The target is the DNA-binding transcriptional repressor MarR from Thalassovita.

Target sequence: MERNSDLSDLWGMQTVQSVVPSESCDNALQMALLRARDRVIGPLRSMLAHSGLTEQQWRVLRVLEEDTVLDATEIAERACLMLPSLTRILNTLESKELIRREPDPRDRRKQRISISRAGHDTIDAHLIEVQRLHKHLADQMGPHRLSTLVQLLLELDAVPAMEQANPE

Starting minibinder sequence: MRRPLTRSQRRRIRRLLRNIQDFAELAAGAIEQGSPPGDEEAEEDLQYIAEDLEEIRRILRSR

In silico complex, binder last:
């Protein structure tokens, strides 16, 4: 017999304590990125799991949706995955018939990878819920502030390696 | 006394650790599916982790 007790322990729902950087900007950025990743990726991963997808599988499908025919190296780079883990993901997606692999006619050692119709349908089936997750963040932060945050993260990603970042 | 890792050995270990990170996230997502196909996917991911871990140990022991 299950209890009807109140389970009021809200995992990850604790009141945001002072996350304002104190006096160490380098530590504040690191901690902010770790917490933000969990805030964004956690709900997405949970939603995808109900459909039998991992967040990494979703990421690969979205890359292939944007550029319809890529090789594995291009996918790994764009999806931020190591090539061995991407190979594992591609095998799973192919077994689910969400992608196709064909030998590259110009180099038979390479494969050309594309999303299938079922892959497109899978993305379409999740778009409403993905947009709902995004809308929740936009409603809480302000849509312009969220858009600015995304732009700043893209700029951060473009910062050259430290030795190339030293000005003369 | 063991020799320090070479630059090449450090680079290889770092790459293997990054593989392990990717596979661990895959396994976590697969387990979250809460179903036998997800459990099988996670077991495959754990096997890749074990292989990479053993390779790291091999490199460390060979010094």

Every structure and outcome described here is a model's prediction, and none comes from an experiment.

## Leucine at position 29

Gly29, in the binder's first helix, only grazes the target's Arg45 and Thr54. What happens when G29L puts a branched, hydrophobic side chain there?

The mutant ranks lower than the starting design, which remains the current lead. It cannot be placed on the target with confidence. Glycine has no side chain, so one plausible reading is that it allows a close approach that leucine obstructs.

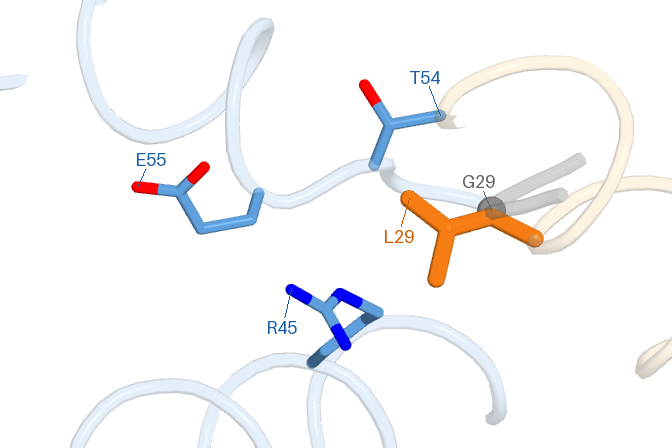
G29L near the target's Arg45, Thr54 and Glu55, with the old residue in gray, the new side chain in orange and target residues in blue. Each close-up shows one of several predicted models, with close polar atoms joined by dashes; the description keeps to bonds found in a majority of the models.

## Alanine at position 32

Further along the first helix, Glu32 rests against the target's Arg45 and Ala49 and hydrogen-bonds to Ser46. How much does trimming it with E32A matter?

The substitution is predicted to be tolerated, with no real gain, so the current lead keeps glutamate. Ala32 merely brushes the target's Ala49, which suggests that the original contacts contribute little overall.

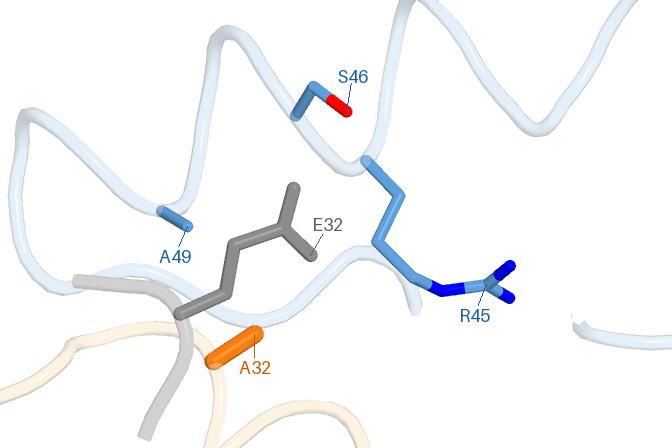
E32A beside the target's Arg45, Ser46 and Ala49.

## Histidine at position 22

Asp22, in the first helix, lies against the target's Met82 and Ser85, hydrogen-bonding to the serine and to the methionine's backbone. What does D22H do to this arrangement?

It is predicted to diminish binding, and no reliable binding mode emerges. A compact carboxylate is well suited to accepting hydrogen bonds from backbone amides and hydroxyls, and the larger, mostly neutral histidine ring probably cannot match that geometry.

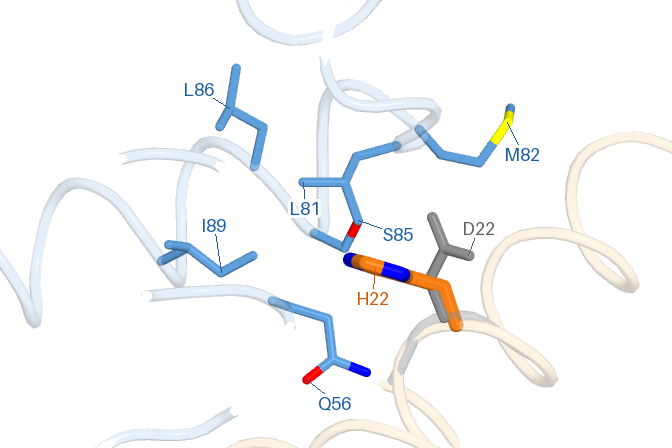
D22H, laid onto the earlier design's pose, with target residues including Gln56, Met82 and Ser85.

## Tyrosine at position 19

A helical turn earlier, the binder's Asn19 sits against the target's Pro84. Aromatic rings often stack on proline, so how does N19Y fare?

This mutant ranks lower, and its position on the target is uncertain. Tyrosine may be too bulky for the space, though there are no dependable contacts to confirm it.

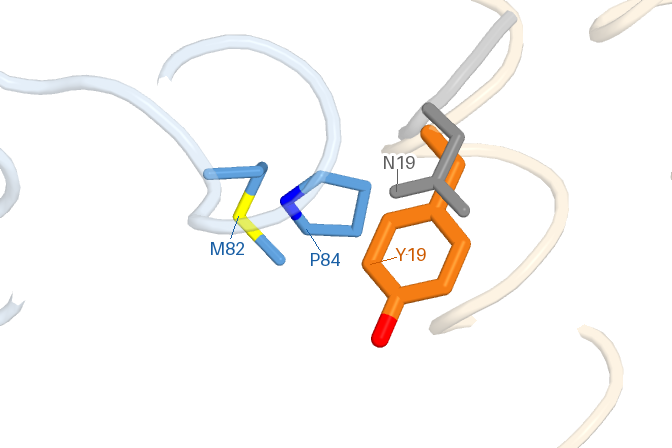
N19Y next to the target's Met82 and Pro84.

## Serine at position 32

The binder's Glu32 still touches the target's Arg45, Ser46 and Ala49. Does a short polar side chain, introduced by E32S, make a difference?

The ranking is essentially unchanged, and the substitution is not carried forward. Like alanine, Ser32 makes only glancing contact with the target's Ala49, so the interface does not seem to depend on length or charge here.

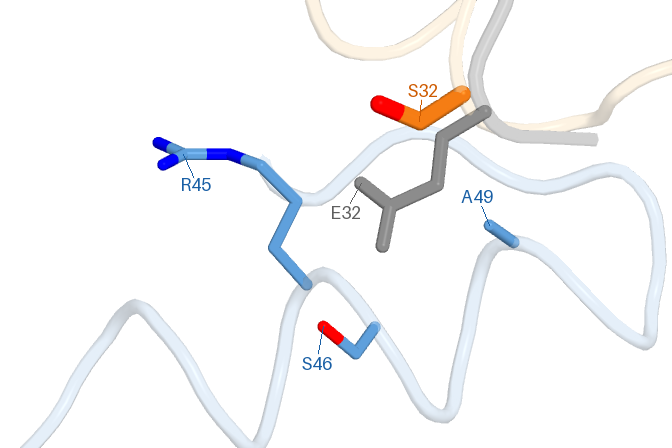
E32S with the target's Arg45, Ser46 and Ala49.

## Glutamine at position 41

In the binder's second helix, Glu41 forms a salt bridge with the target's Lys96, while its backbone hydrogen-bonds to the target's Arg88. What if E41Q keeps the shape and removes the charge?

The change is computed to be unfavorable, leaving no trustworthy model of the complex. A neutral amide cannot form a salt bridge, so the lost attraction to Lys96 is the likely cause.

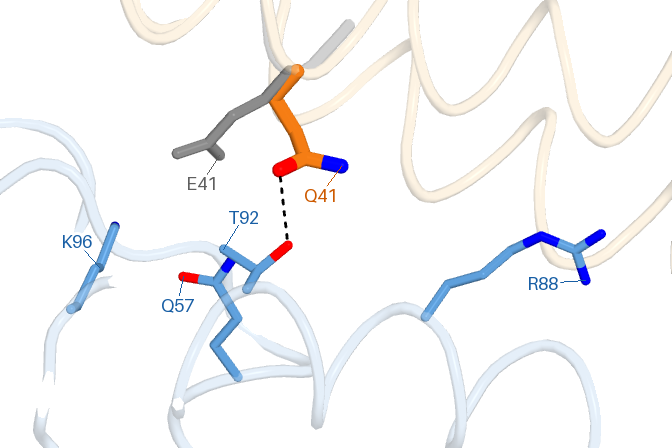
E41Q among the target's Gln57, Arg88, Thr92 and Lys96.

## Arginine at position 25

Glu25, in the binder's first helix, makes a salt bridge with the target's Arg37. How does the design respond when E25R reverses the charge?

The modelled interface deteriorates, and the binder has no well-defined placement. Arginine would bring a positive charge toward Arg37 and neighboring target arginines, presumably turning attraction into repulsion.

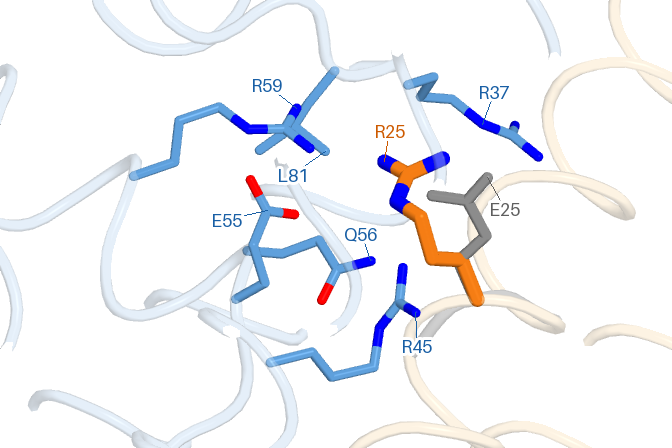
E25R, overlaid on the earlier design's pose, with target residues including Arg37, Arg45, Glu55 and Arg59.

## Aspartate at position 41

E41D keeps the charge of the binder's Glu41 and shortens it by one carbon. What does that mean for a residue linked to the target's Lys96 and Arg88?

The substitution is predicted to be damaging, and the mutant's docking is too uncertain to interpret. Taken with the glutamine result, this suggests that reach matters as well as charge.

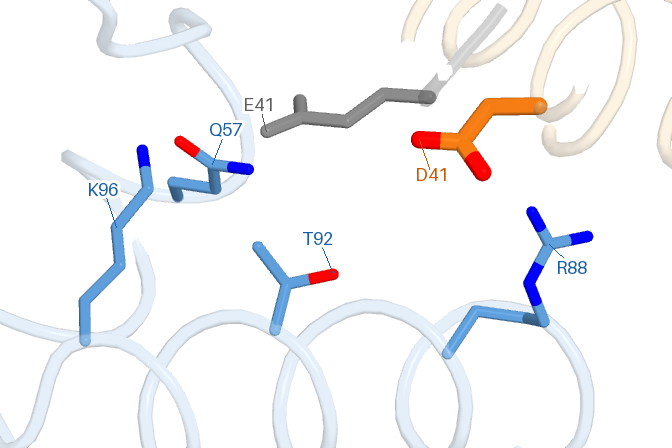
E41D with the target's Gln57, Arg88, Thr92 and Lys96.

## Threonine at position 19

N19T replaces the binder's Asn19, which leans on the target's Pro84, with a compact, branched residue. How does that shape compare?

The mutant ranks higher and becomes the current lead. Thr19 touches the target's Met82 as well as Pro84, although the binder's Phe23 gives up its own contact with that proline. Threonine's methyl group probably suits this nonpolar patch without demanding the room that tyrosine would.

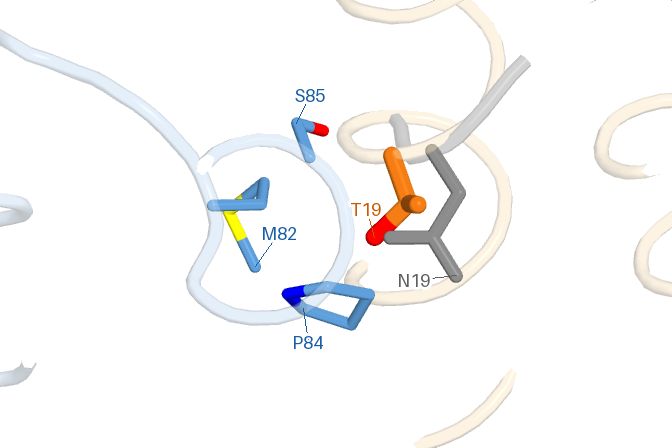
N19T beside the target's Met82, Pro84 and Ser85.

## Aspartate at position 41, alongside Thr19

In the current lead, Glu41 hydrogen-bonds to the target's Gln57 in addition to its links with Arg88 and Lys96. What does E41D do in this setting?

Once again it ranks lower. Asp41 keeps the backbone hydrogen bond to the target's Arg88 and forms a salt bridge with that same residue, but loses Gln57 and Lys96. The shorter acid apparently settles for a nearer partner, which does not make up the loss.

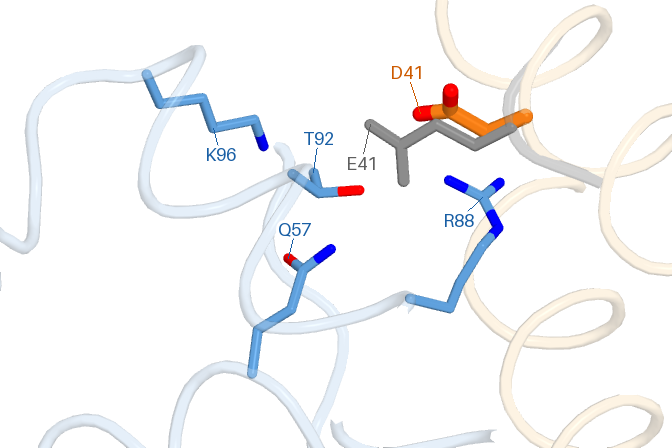
E41D in the Thr19 design, with the target's Gln57, Arg88, Thr92 and Lys96.

## Methionine at position 26

Leu26, in the binder's first helix, nestles against the target's Thr54, Gln56 and Ile89. Does L26M, which offers a more flexible hydrophobic chain, change anything?

The two designs rank about level, so leucine stays. Met26 touches the same target residues, while the binder's Thr19 loses contact with the target's Met82. One nonpolar side chain seems to serve about as well as the other.

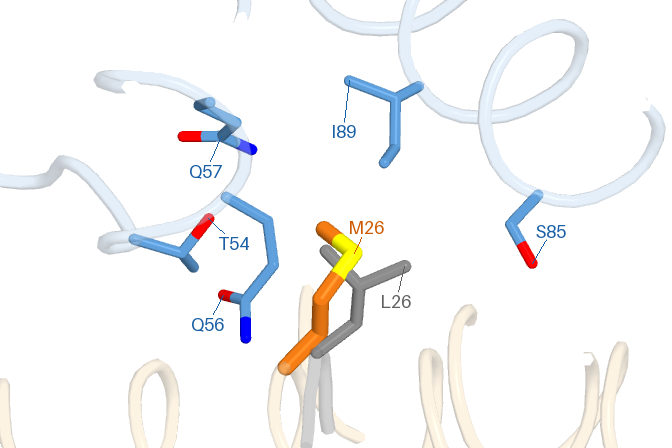
L26M with target residues including Thr54, Gln56 and Ile89.

## Histidine at position 33

Near the end of the first helix, Gln33 lies against the target's Ala49 and Gly52. What follows when Q33H puts a ring there?

The substitution is computed to be unfavorable. His33 still touches the target's Gly52 and gains a hydrogen bond to its backbone, but leaves Ala49. The binder's Glu32 also loses its contacts with the target's Ser46 and Ala49, and its Glu41 no longer bonds to the target's Gln57. The new bond may come at the price of a shift that loosens the fit elsewhere.

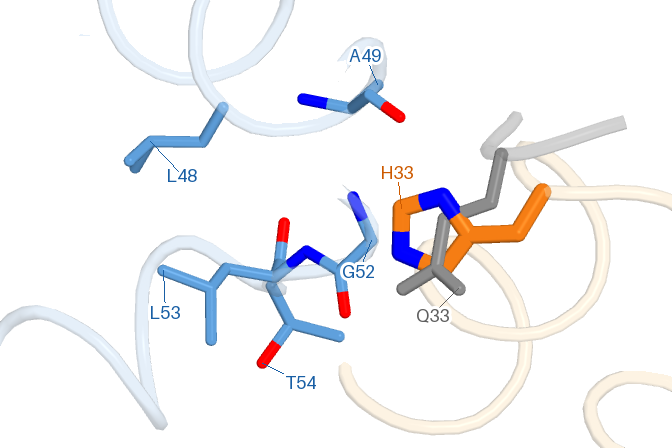
Q33H near target residues including Ala49, Gly52 and Leu53.

## Tyrosine at position 41

The binder's Glu41 engages the target's Gln57, Arg88 and Lys96. How does an aromatic replacement, E41Y, perform?

It ranks far lower than the current lead, with no convincing bound arrangement. Tyrosine removes the negative charge and adds a rigid ring, which likely fits poorly among these polar partners.

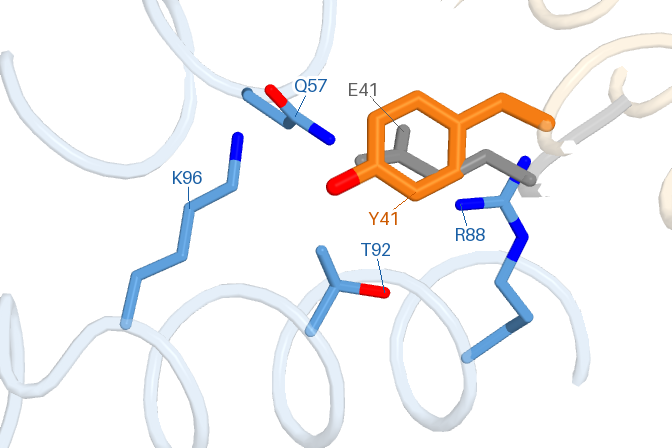
E41Y among the target's Gln57, Arg88, Thr92 and Lys96.

## Glutamate at position 26

The binder's Leu26 meets the target's Thr54, Gln56 and Ile89 through packing alone. What happens when L26E introduces a charge?

The substitution is predicted to boost binding and joins N19T in the current lead. Glu26 preserves leucine's packing partners and adds hydrogen bonds to the target's Thr54 and Gln57. The backbone of the binder's Asp22 gains a hydrogen bond to the target's Gln56, while the binder's Glu25 loses one to Gln56 and its Thr19 slips away from the target's Met82.

Glutamate's carbon stem probably stands in for leucine, while its tip satisfies polar groups that neither leucine nor methionine engages.

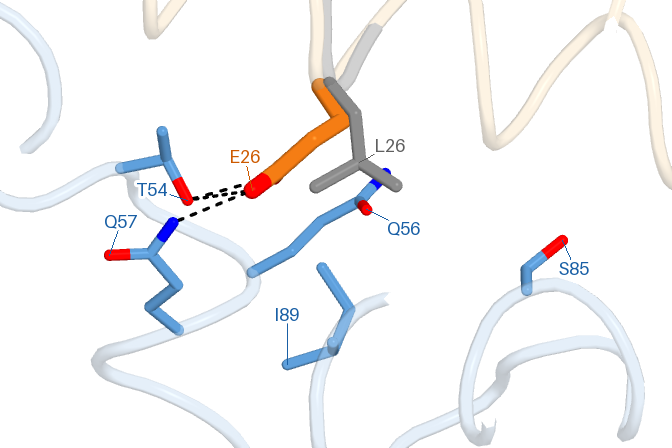
L26E with target residues including Thr54, Gln56, Gln57 and Ile89.

## Threonine at position 41

E41T puts a small hydroxyl-bearing residue where the binder's Glu41 contacts the target's Gln57, Arg88 and Lys96. What is the effect?

The modelled interface deteriorates sharply, and the binder can no longer be positioned reliably. Threonine has neither glutamate's charge nor its reach, the properties that the other substitutions here also point to.

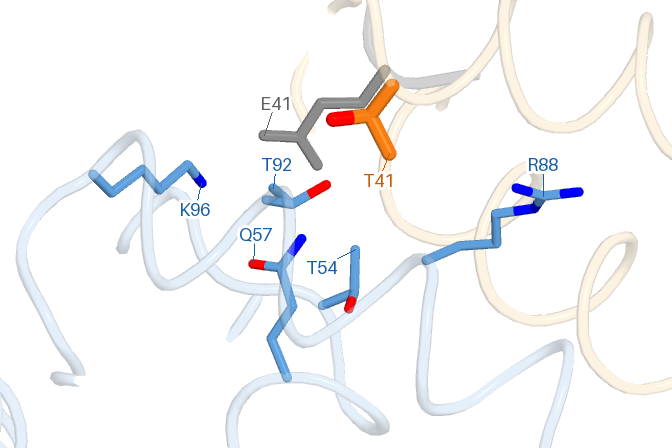
E41T with target residues including Gln57, Arg88 and Lys96.

## Tryptophan at position 14

Arg14, in the binder's first helix, makes no consistent contact with the target. Does R14W affect the prediction?

It is predicted to be advantageous and is carried forward. Trp14 has no lasting contact with the target either, so the contacts do not explain the gain.

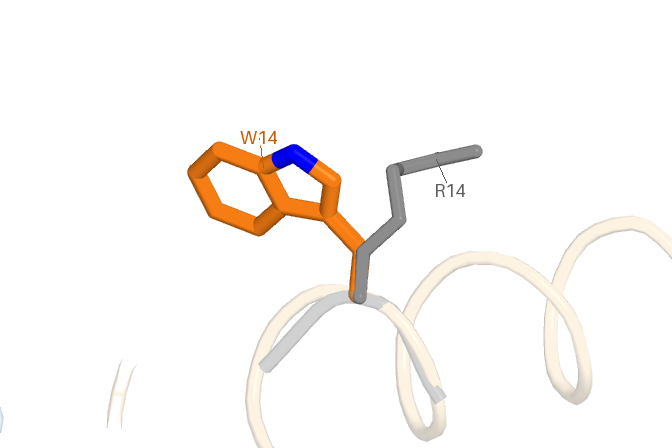
R14W, with no target residue close enough to be drawn.

## What this target wants from a binder

The best design overall carries R14W/N19T/L26E. It ranks far higher than the starting design, and its interface is predicted with confidence.

Final sequence: MRRPLTRSQRRRIWRLLRTIQDFAEEAAGAIEQGSPPGDEEAEEDLQYIAEDLEEIRRILRSR

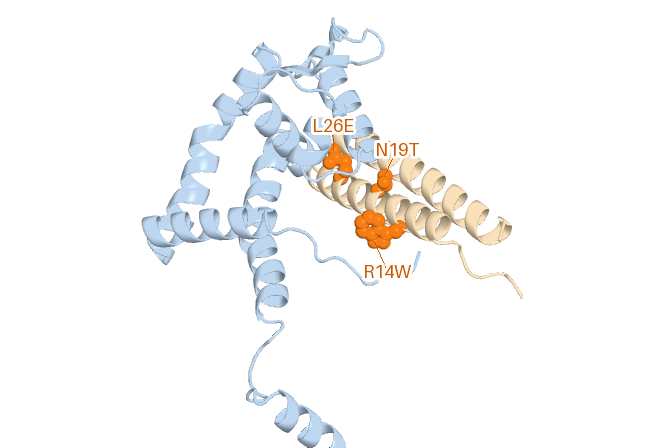
The whole final complex, with the target in pale blue, the binder in pale orange and the R14W/N19T/L26E side chains as orange spheres.

The predictions favor precisely placed acidic side chains. On the binder's first helix, Asp22 bonds to the target's Ser85 and Met82 backbone, Glu25 pairs with the target's Arg37 and Arg45, and Glu26 combines packing with hydrogen bonds to the target's Thr54 and Gln57. On the second helix, Glu41 reaches the target's Gln57 and Lys96 and outranks every replacement tried.

Around these, the predictions prefer a compact threonine at binder position 19, against the target's Met82 and Pro84, and tryptophan at 14 for reasons that remain unclear. Position 32 tolerates small residues. The binder's Phe23, Glu44, Asp45 and Tyr48 gather around the target's Arg88, and its Arg15 and Arg18 rest on the target's Met82, but no mutant tests their importance.

The binder changes that the predictions disfavor are added bulk at 19, 22 or 29, histidine at 33, a positive charge at 25, and a shorter or uncharged side chain at 41.